Client: The surface in question lies near the C-terminal end of the target: one side of a helix, the start of another, and a proline-rich loop. The target is the protein component of ribonuclease P from Hydrogenibacillus, part of an enzyme that trims transfer RNA precursors.
Target sequence: MAVERLRKSDDFARVIENGRSVADGRLVLYYLRRDDGGPVRIGFSVGKKVGKAVVRNYYKRVLREIARKIADRFPPGVDVVVIARPSIRGSDFWAVDASFRRLAVRARLAEAAALFPPPGGPDG
Starting nanobody: QVQLQESGGGLVQAGGSLRLSCAASGSTSDIDTTGWYRQAPGKEREFVATISSRGRTKYADSVKGRFTISRDNAKNTVYLQMNSLKPEDTAVYYCAVLPFIDRSLYRFRWYWGQGTQVTVSS

Modelled complex:
């Protein structure tokens, strides 16, 4: 519930300039604590190097869907900017999902066991 | 690869205590999280408790205040101290670990123990 979109260009710039970052071949995550205990805010950037508009809109939707699933695990009062790198092109939903989750764990925005829960136990 | 050996299960009266142990062997230096899960007959497996490599613990609401997870790094062993046991705690208890399989890419895989039976009689 306490997850909002980060929309203003000044907010994106502040997080990128003052925050920390983690990256893999598909994504860069910038993150910055606001220390106000307010909602998690997440912004997305998919640049022209990723592809034409239909491709960019697809990856924006994918990233928003993943954030909707995991951002309630993030600490309150954090701003996150997720940037799609050009090499994201060709990745399916599951590859992007794994990238996002791995980066969130590396950034210590969530625990590994929370984002990668065990499958239905030893039998499957 | 990681191998797990659970022990300490058994039959106990309601209100009693048991201490489960999970000894890990093999490639244990890259374990991010160790946890306990349980499965009662006819039910889905459920989360009980976890401890991270940095010592952070989490508990299911149903066991909070009664169960304590801890780690002995010298023995590569994680414990679950279970106090004030109730018949509802009856289940097979499984130890599970989440090691990195590729630390540079942050890839993980769960490994499970064989389970140990805990039976709490009323």
């Amino acid at each position: 519930m306490a997850v909002e979109r980060l929309r203003k260009s000044d907010d994106f710039a502040r997080v990128i300039e003052n925050g920390r970052s983690v990256a893999d071949g598909r994504l860069v995550l910038y993150y910055l604590r606001r220390d106000d205990g307010g909602p998690v805010r997440i912004g997305f950037s998919v640049g022209k190097k990723v592809g034409k508009a239909v491709v960019r809109n697809y990856y924006k939707r994918v990233l928003r869907e993943i954030a909707r699933k995991i951002a309630d695990r993030f600490p309150p009062g954090v701003d996150v900017v997720v940037i799609a790198r050009p090499s994201i092109r060709g990745s399916d939903f599951w590859a992007v999902d794994a990238s996002f989750r791995r980066l969130a764990v590396r950034a210590r925005l969530a625990e590994a066991a929370a984002l990668f829960p065990p499958p239905g136990g030893p039998d499957g | 690869q990681v191998q797990l050996q659970e022990s300490g299960g058994g039959l106990v009266q309601a209100g009693g205590s048991l201490r489960l142990s999970c000894a890990a062997s093999g490639s244990t230096s890259d374990i991010d999280t160790t946890g306990w899960y349980r499965q009662a007959p006819g039910k889905e497996r459920e989360f009980v408790a976890t401890i991270s490599s940095r010592g952070r613990t989490k508990y299911a609401d149903s066991v909070k205040g009664r169960f304590t997870i801890s780690r002995d790094n010298a023995k590569n062993t994680v414990y679950l101290q279970m106090n004030s046991l109730k018949p509802e705690d009856t289940a097979v208890y499984y130890c599970a670990v989440l090691p990195f399989i590729d630390r540079s890419l942050y890839r993980f895989r769960w490994y499970w123990g064989q389970g140990t039976q805990v039976t709490v009689s009323s």
How does the nanobody sit on that surface?

Consultant: Mostly through its long CDR3. Numbers simply count along each chain, not by an antibody scheme. The binder's Y106 and R107 lie against target R102, with Y106 also reaching V105 and R106. The binder's F108 fills a greasy spot between target V105, A112 and F116, L98 rests on A112 and A113, and W110 covers A113, P117 and P118. In CDR2, the binder's R56 forms a salt bridge with target E111. All of this is modelled: the structures are computer-generated, and the effects on binding are predicted from those interfaces, not measured. Whether any candidate really binds is unknown.

Client: Take R54D+W110F first, one mutation in CDR2 and one in CDR3. What do the old residues do?

Consultant: R54 sits near target R108, positive beside positive. W110 lies over A113, P117 and P118, and its side chain hydrogen-bonds to the backbone of F116. With both changed, predicted binding is much weaker, and the starting design remains the current lead. The model no longer settles on a trustworthy placement, so no new contacts can be read. Phenylalanine cannot make tryptophan's side-chain hydrogen bond, which may contribute, but the pair doesn't show which mutation matters.

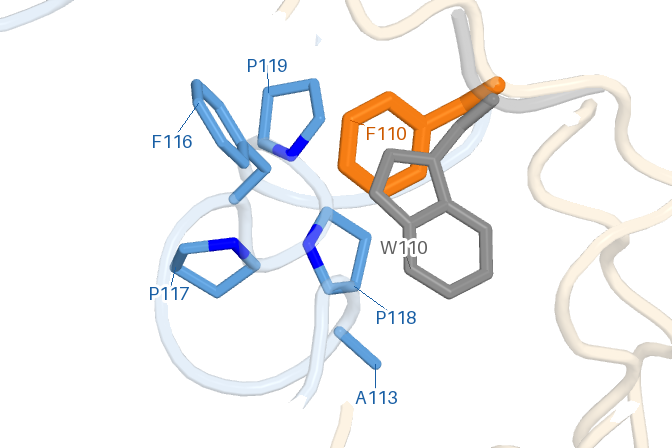
W110F near target A113, F116, P117, P118 and P119, with the old side chain in gray, the new one in orange and the target in blue. Throughout, dashed lines are the polar contacts of just the one model drawn; a bond that most other predictions lack is treated as absent in the text.

Client: What about T33I, in CDR1?

Consultant: T33 is a small residue resting against target A113. The swap gives a greasier, somewhat larger side chain. Predicted binding drops a long way, and the current lead is unchanged. Again the model offers no reliable placement. Perhaps there is too little room beside A113 for the extra bulk.

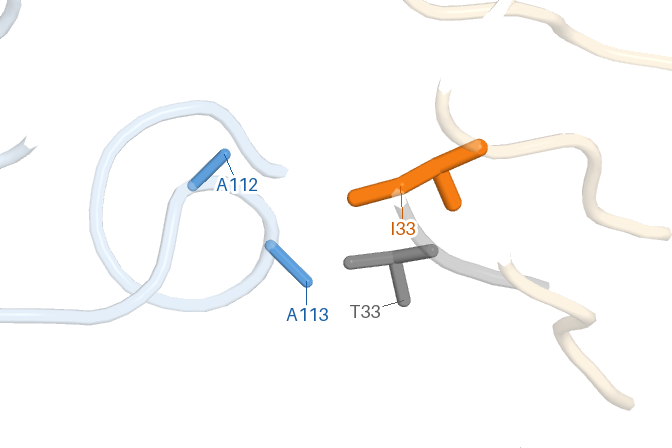
T33I beside target A112 and A113.

Client: R107W removes a positive charge from CDR3. Is that charge useful?

Consultant: On paper it looks awkward, because R107 lies along target R102, which is also positive. Yet without it the candidate is predicted to bind much more weakly, so R107 stays in the current lead. The interface is not confidently modelled, leaving the new contacts unknown. Relieving the like charges evidently doesn't compensate; tryptophan's bulk may be hard to fit here.

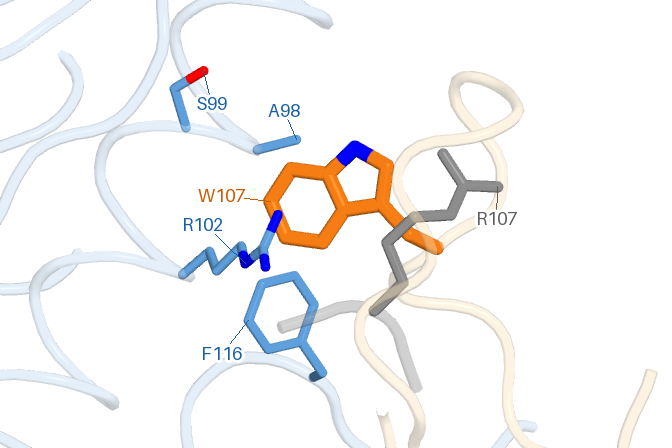
R107W near target A98, S99, R102 and F116.

Client: Next is L98M, a swap between two greasy residues in CDR3.

Consultant: L98 sits on target A112 and A113, and methionine would keep the site nonpolar. Even so, the prediction is for much weaker binding, and the current lead keeps its leucine. No dependable pose emerges. The old contacts don't explain so large a loss from so mild a change; the different shape of the side chain is one possibility.

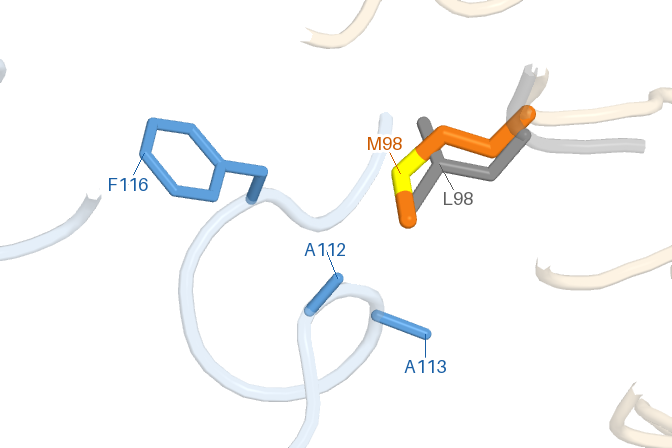
L98M near target A112, A113 and F116.

Client: Then S52N+T57I, both in CDR2. Do those positions touch the target?

Consultant: S52 only grazes target E111, and T57 has no lasting contact. Together the two mutations make predicted binding stronger, so S52N+T57I becomes the current lead. N52 now hydrogen-bonds to E111, while I57 still touches nothing. Elsewhere, the binder's R56 lies more closely against E111, and W110 extends to P119. The larger polar side chain of asparagine plausibly helps at E111, though the share due to T57I can't be separated.

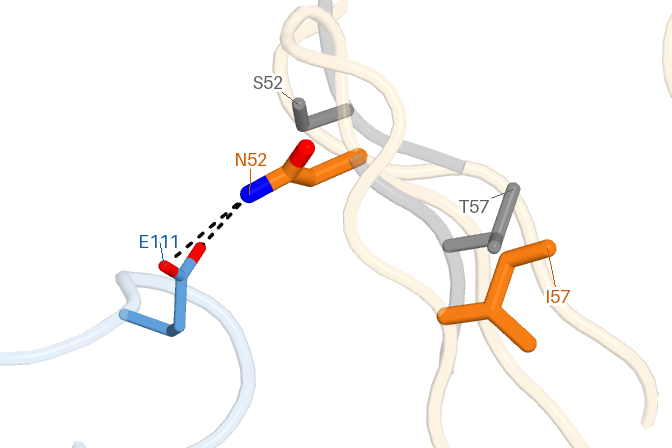
S52N and T57I, with target E111.

Client: On that lead, consider R54N+F108L.

Consultant: R54 now lies against target R108, despite the matching charges. F108 is in the greasy spot formed by V105, A112 and F116. Changing both leaves predicted binding much weaker, and neither is kept. The model cannot place this candidate with confidence. Leucine is still greasy but lacks the aromatic ring, which may matter; R54N could equally be responsible.

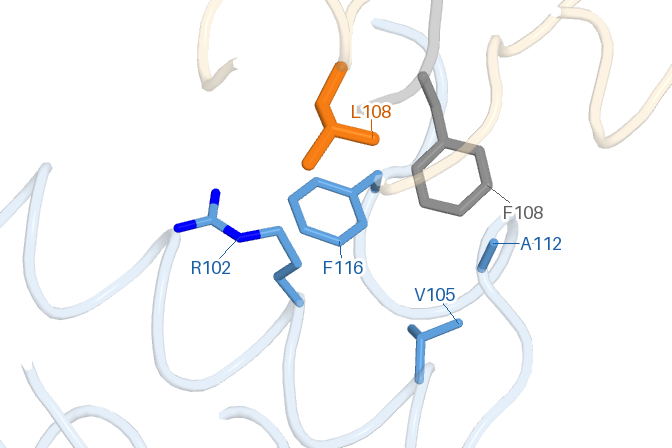
F108L near target R102, V105, A112 and F116.

Client: D32S is in CDR1. What is D32 doing?

Consultant: Very little that is visible: it just brushes target A112. Still, the mutation is predicted to weaken binding greatly, and D32 remains in the current lead. There is no reliable pose to inspect. Such a slight contact doesn't account for the result. Serine removes a negative charge, so the charge may matter in some way the contacts don't show.

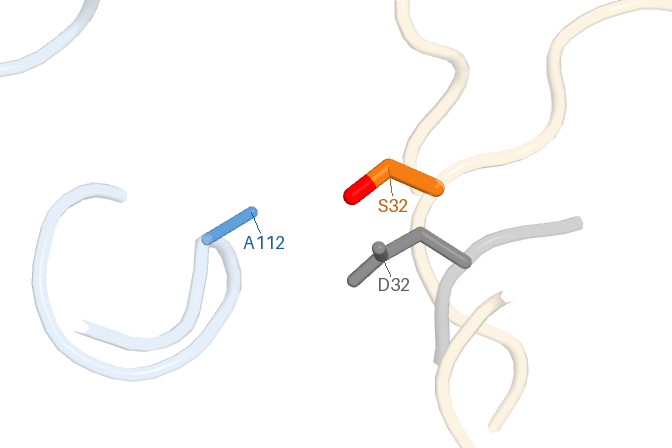
D32S beside target A112.

Client: How about R54N+L98Q, which pairs CDR2 with CDR3?

Consultant: The old residues are R54, lying along target R108, and L98, resting on A112 and A113. The candidate comes out much weaker in predicted binding, so the current lead stands. Its new contacts can't be trusted. Glutamine puts a polar group against two alanines, a likely poor match, but R54N is changed as well and the blame can't be divided.

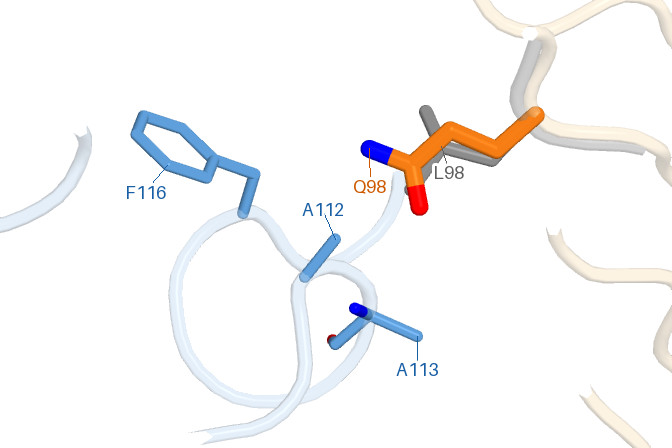
L98Q near target A112, A113 and F116.

Client: S104R adds a positive charge to CDR3. Does it find a partner?

Consultant: S104 sits at the margin of the interface, just reaching target R106. Predicted binding is essentially unchanged, and the mutation is not carried forward. R104 also makes only marginal contact with R106. Both are positively charged, so there is no reason to expect an attraction between them.

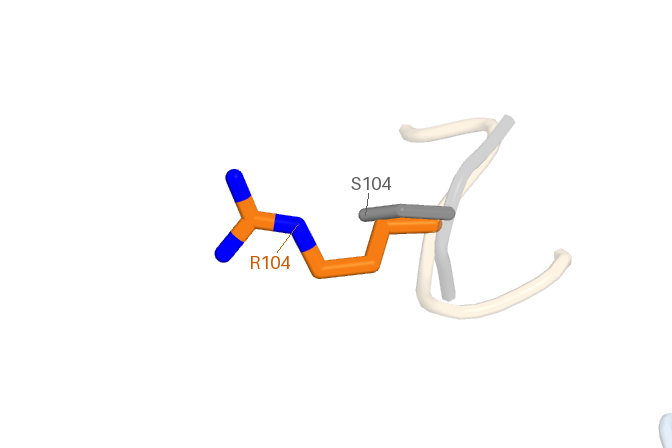
S104R, with no target residue close enough to be drawn.

Client: T33F+W110Y puts an aromatic residue at both positions.

Consultant: T33 lies against target A113. W110 covers A113 and the prolines P117, P118 and P119, with its side chain hydrogen-bonded to the backbone of F116. The double mutation makes predicted binding much weaker, so both original residues stay. No confident arrangement is found. Phenylalanine is far larger than threonine and tyrosine is smaller than tryptophan, so either fit may suffer; the pair can't say which.

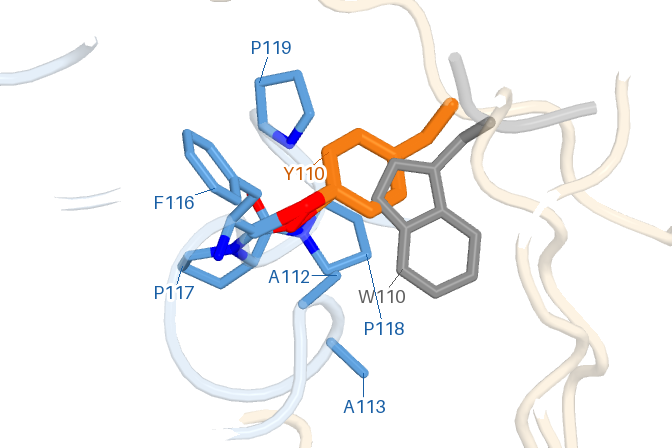
W110Y near target A112, A113, F116, P117, P118 and P119.

Client: And P99S? Proline is a stiff residue to lose from CDR3.

Consultant: P99 has no steady contact with the target. Predicted binding is stronger with serine there, and P99S joins S52N+T57I in the current lead. S99 doesn't touch the target either, so direct contacts don't explain the gain. Serine allows the backbone more freedom than proline, and the loop may settle better as a result.

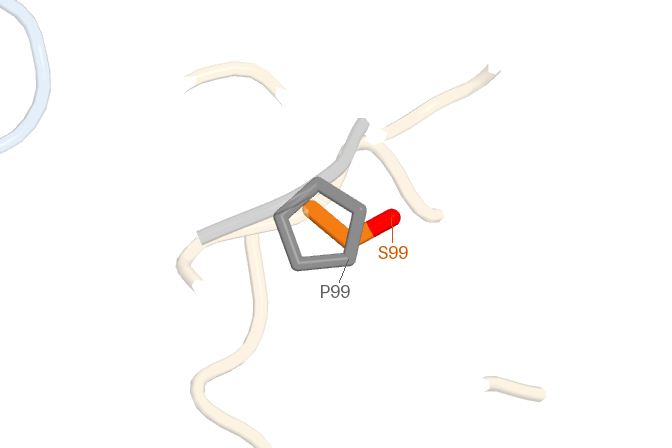
P99S, with no target residue close enough to be drawn.

Client: Back to CDR2 for K58H. Lysine near an acidic residue sounds sensible already.

Consultant: It does, yet K58 only skims target E111. With histidine, the candidate gains predicted strength, and K58H is added to the current lead. H58 both hydrogen-bonds to E111 and lies against it. Histidine's shorter, flat ring with polar nitrogens probably suits this close contact better than a long, flexible lysine.

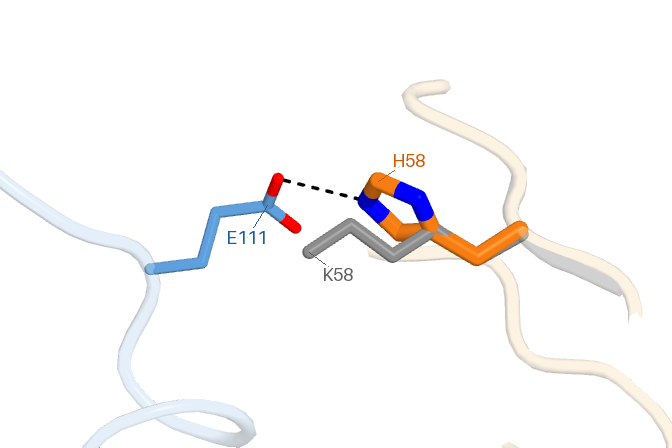
K58H with target E111.

Client: T33Y tests CDR1 once more. Can tyrosine keep the contact with A113?

Consultant: T33 rests on A113, and tyrosine does keep that contact. Predicted binding nevertheless falls sharply, and the current lead retains threonine. The changes show up around target E111: the binder's R54 gains a salt bridge to it, but R56 no longer lies against it and H58 loses its hydrogen bond. The larger side chain may shift the binder enough to disturb CDR2.

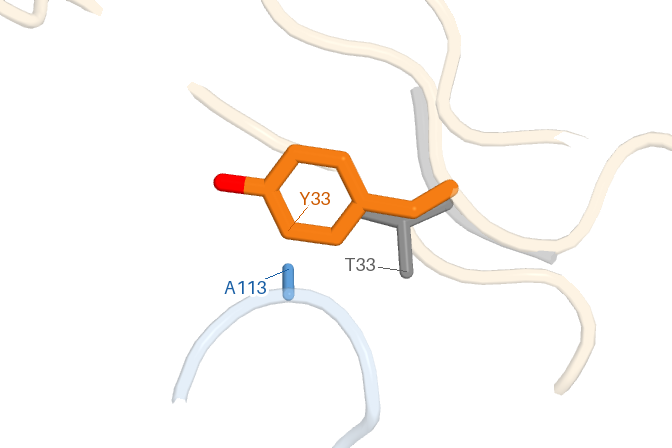
T33Y beside target A113.

Client: Y106G strips a CDR3 side chain away entirely. How much rests on it?

Consultant: Y106 spans target R102, V105 and R106. Once it is glycine, predicted binding is much weaker, and the current lead stays as it was. G106 just grazes R102, and the binder's N52 also loses its hydrogen bond to E111. With no side chain, glycine has nothing to cover this helix with.

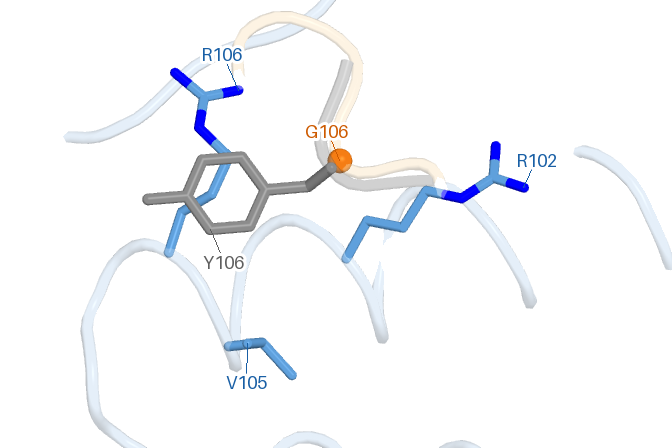
Y106G near target R102, V105 and R106.

Client: F108S, then, on its own.

Consultant: F108 is surrounded by target V105, A112 and F116. Serine there makes for far weaker predicted binding, so F108 is kept. The model gives no dependable pose. A small polar side chain probably cannot replace a large aromatic one among such greasy neighbours.

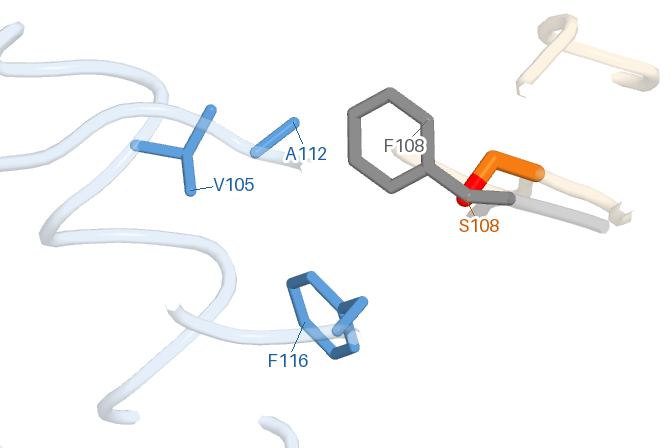
F108S near target V105, A112 and F116.

Client: Finally for this position, Y106L keeps some bulk. Is that enough?

Consultant: The tyrosine touches R102, V105 and R106. Leucine still leaves predicted binding much weaker, and the mutation is dropped. L106 holds on to R102 and R106 but not V105. The backbone of S104 gains a hydrogen bond to R106, while N52 loses its bond to E111 and F108 its contact with V105. Leucine has neither tyrosine's ring nor its hydroxyl, and either could be what is missed.

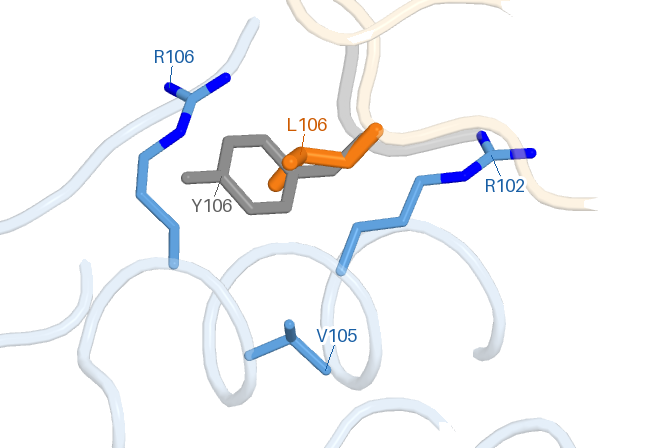
Y106L near target R102, V105 and R106.

Client: Which candidate is best overall, then?

Consultant: The one carrying S52N+T57I+K58H+P99S, with predicted binding much stronger than the starting design's.
Best design: QVQLQESGGGLVQAGGSLRLSCAASGSTSDIDTTGWYRQAPGKEREFVATINSRGRIHYADSVKGRFTISRDNAKNTVYLQMNSLKPEDTAVYYCAVLSFIDRSLYRFRWYWGQGTQVTVSS

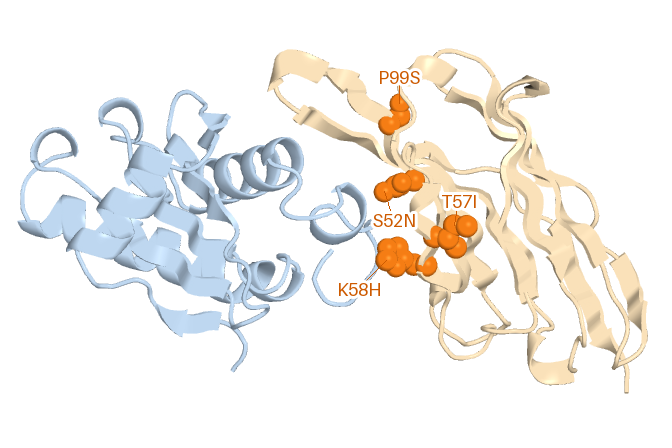
The whole complex, with the target in pale blue, the binder in pale orange and the side chains that differ from the start as orange spheres.

Client: What does this target want from a binder?

Consultant: The predictions favor large aromatics in CDR3. Y106 belongs over R102, V105 and R106, where neither glycine nor leucine suffices. F108 belongs among V105, A112 and F116: serine fails alone, leucine only in a pair. W110 suits A113 and the prolines, though its replacements were never tested alone. Leucine is favored at 98, since even methionine is predicted to cost a lot.

Around the acidic E111, they favor polar or positive CDR2 side chains that sit close: N52, R56 and H58, with the caveat that N52 arrived alongside I57. Position 33 wants to stay small, as every larger residue tried there does badly, one of them in a pair. R107 and D32 are best left alone, although their contacts don't fully say why. R54 remains open, because it was only ever changed together with another residue. Finally, P99S suggests that a position without target contact can still be worth changing.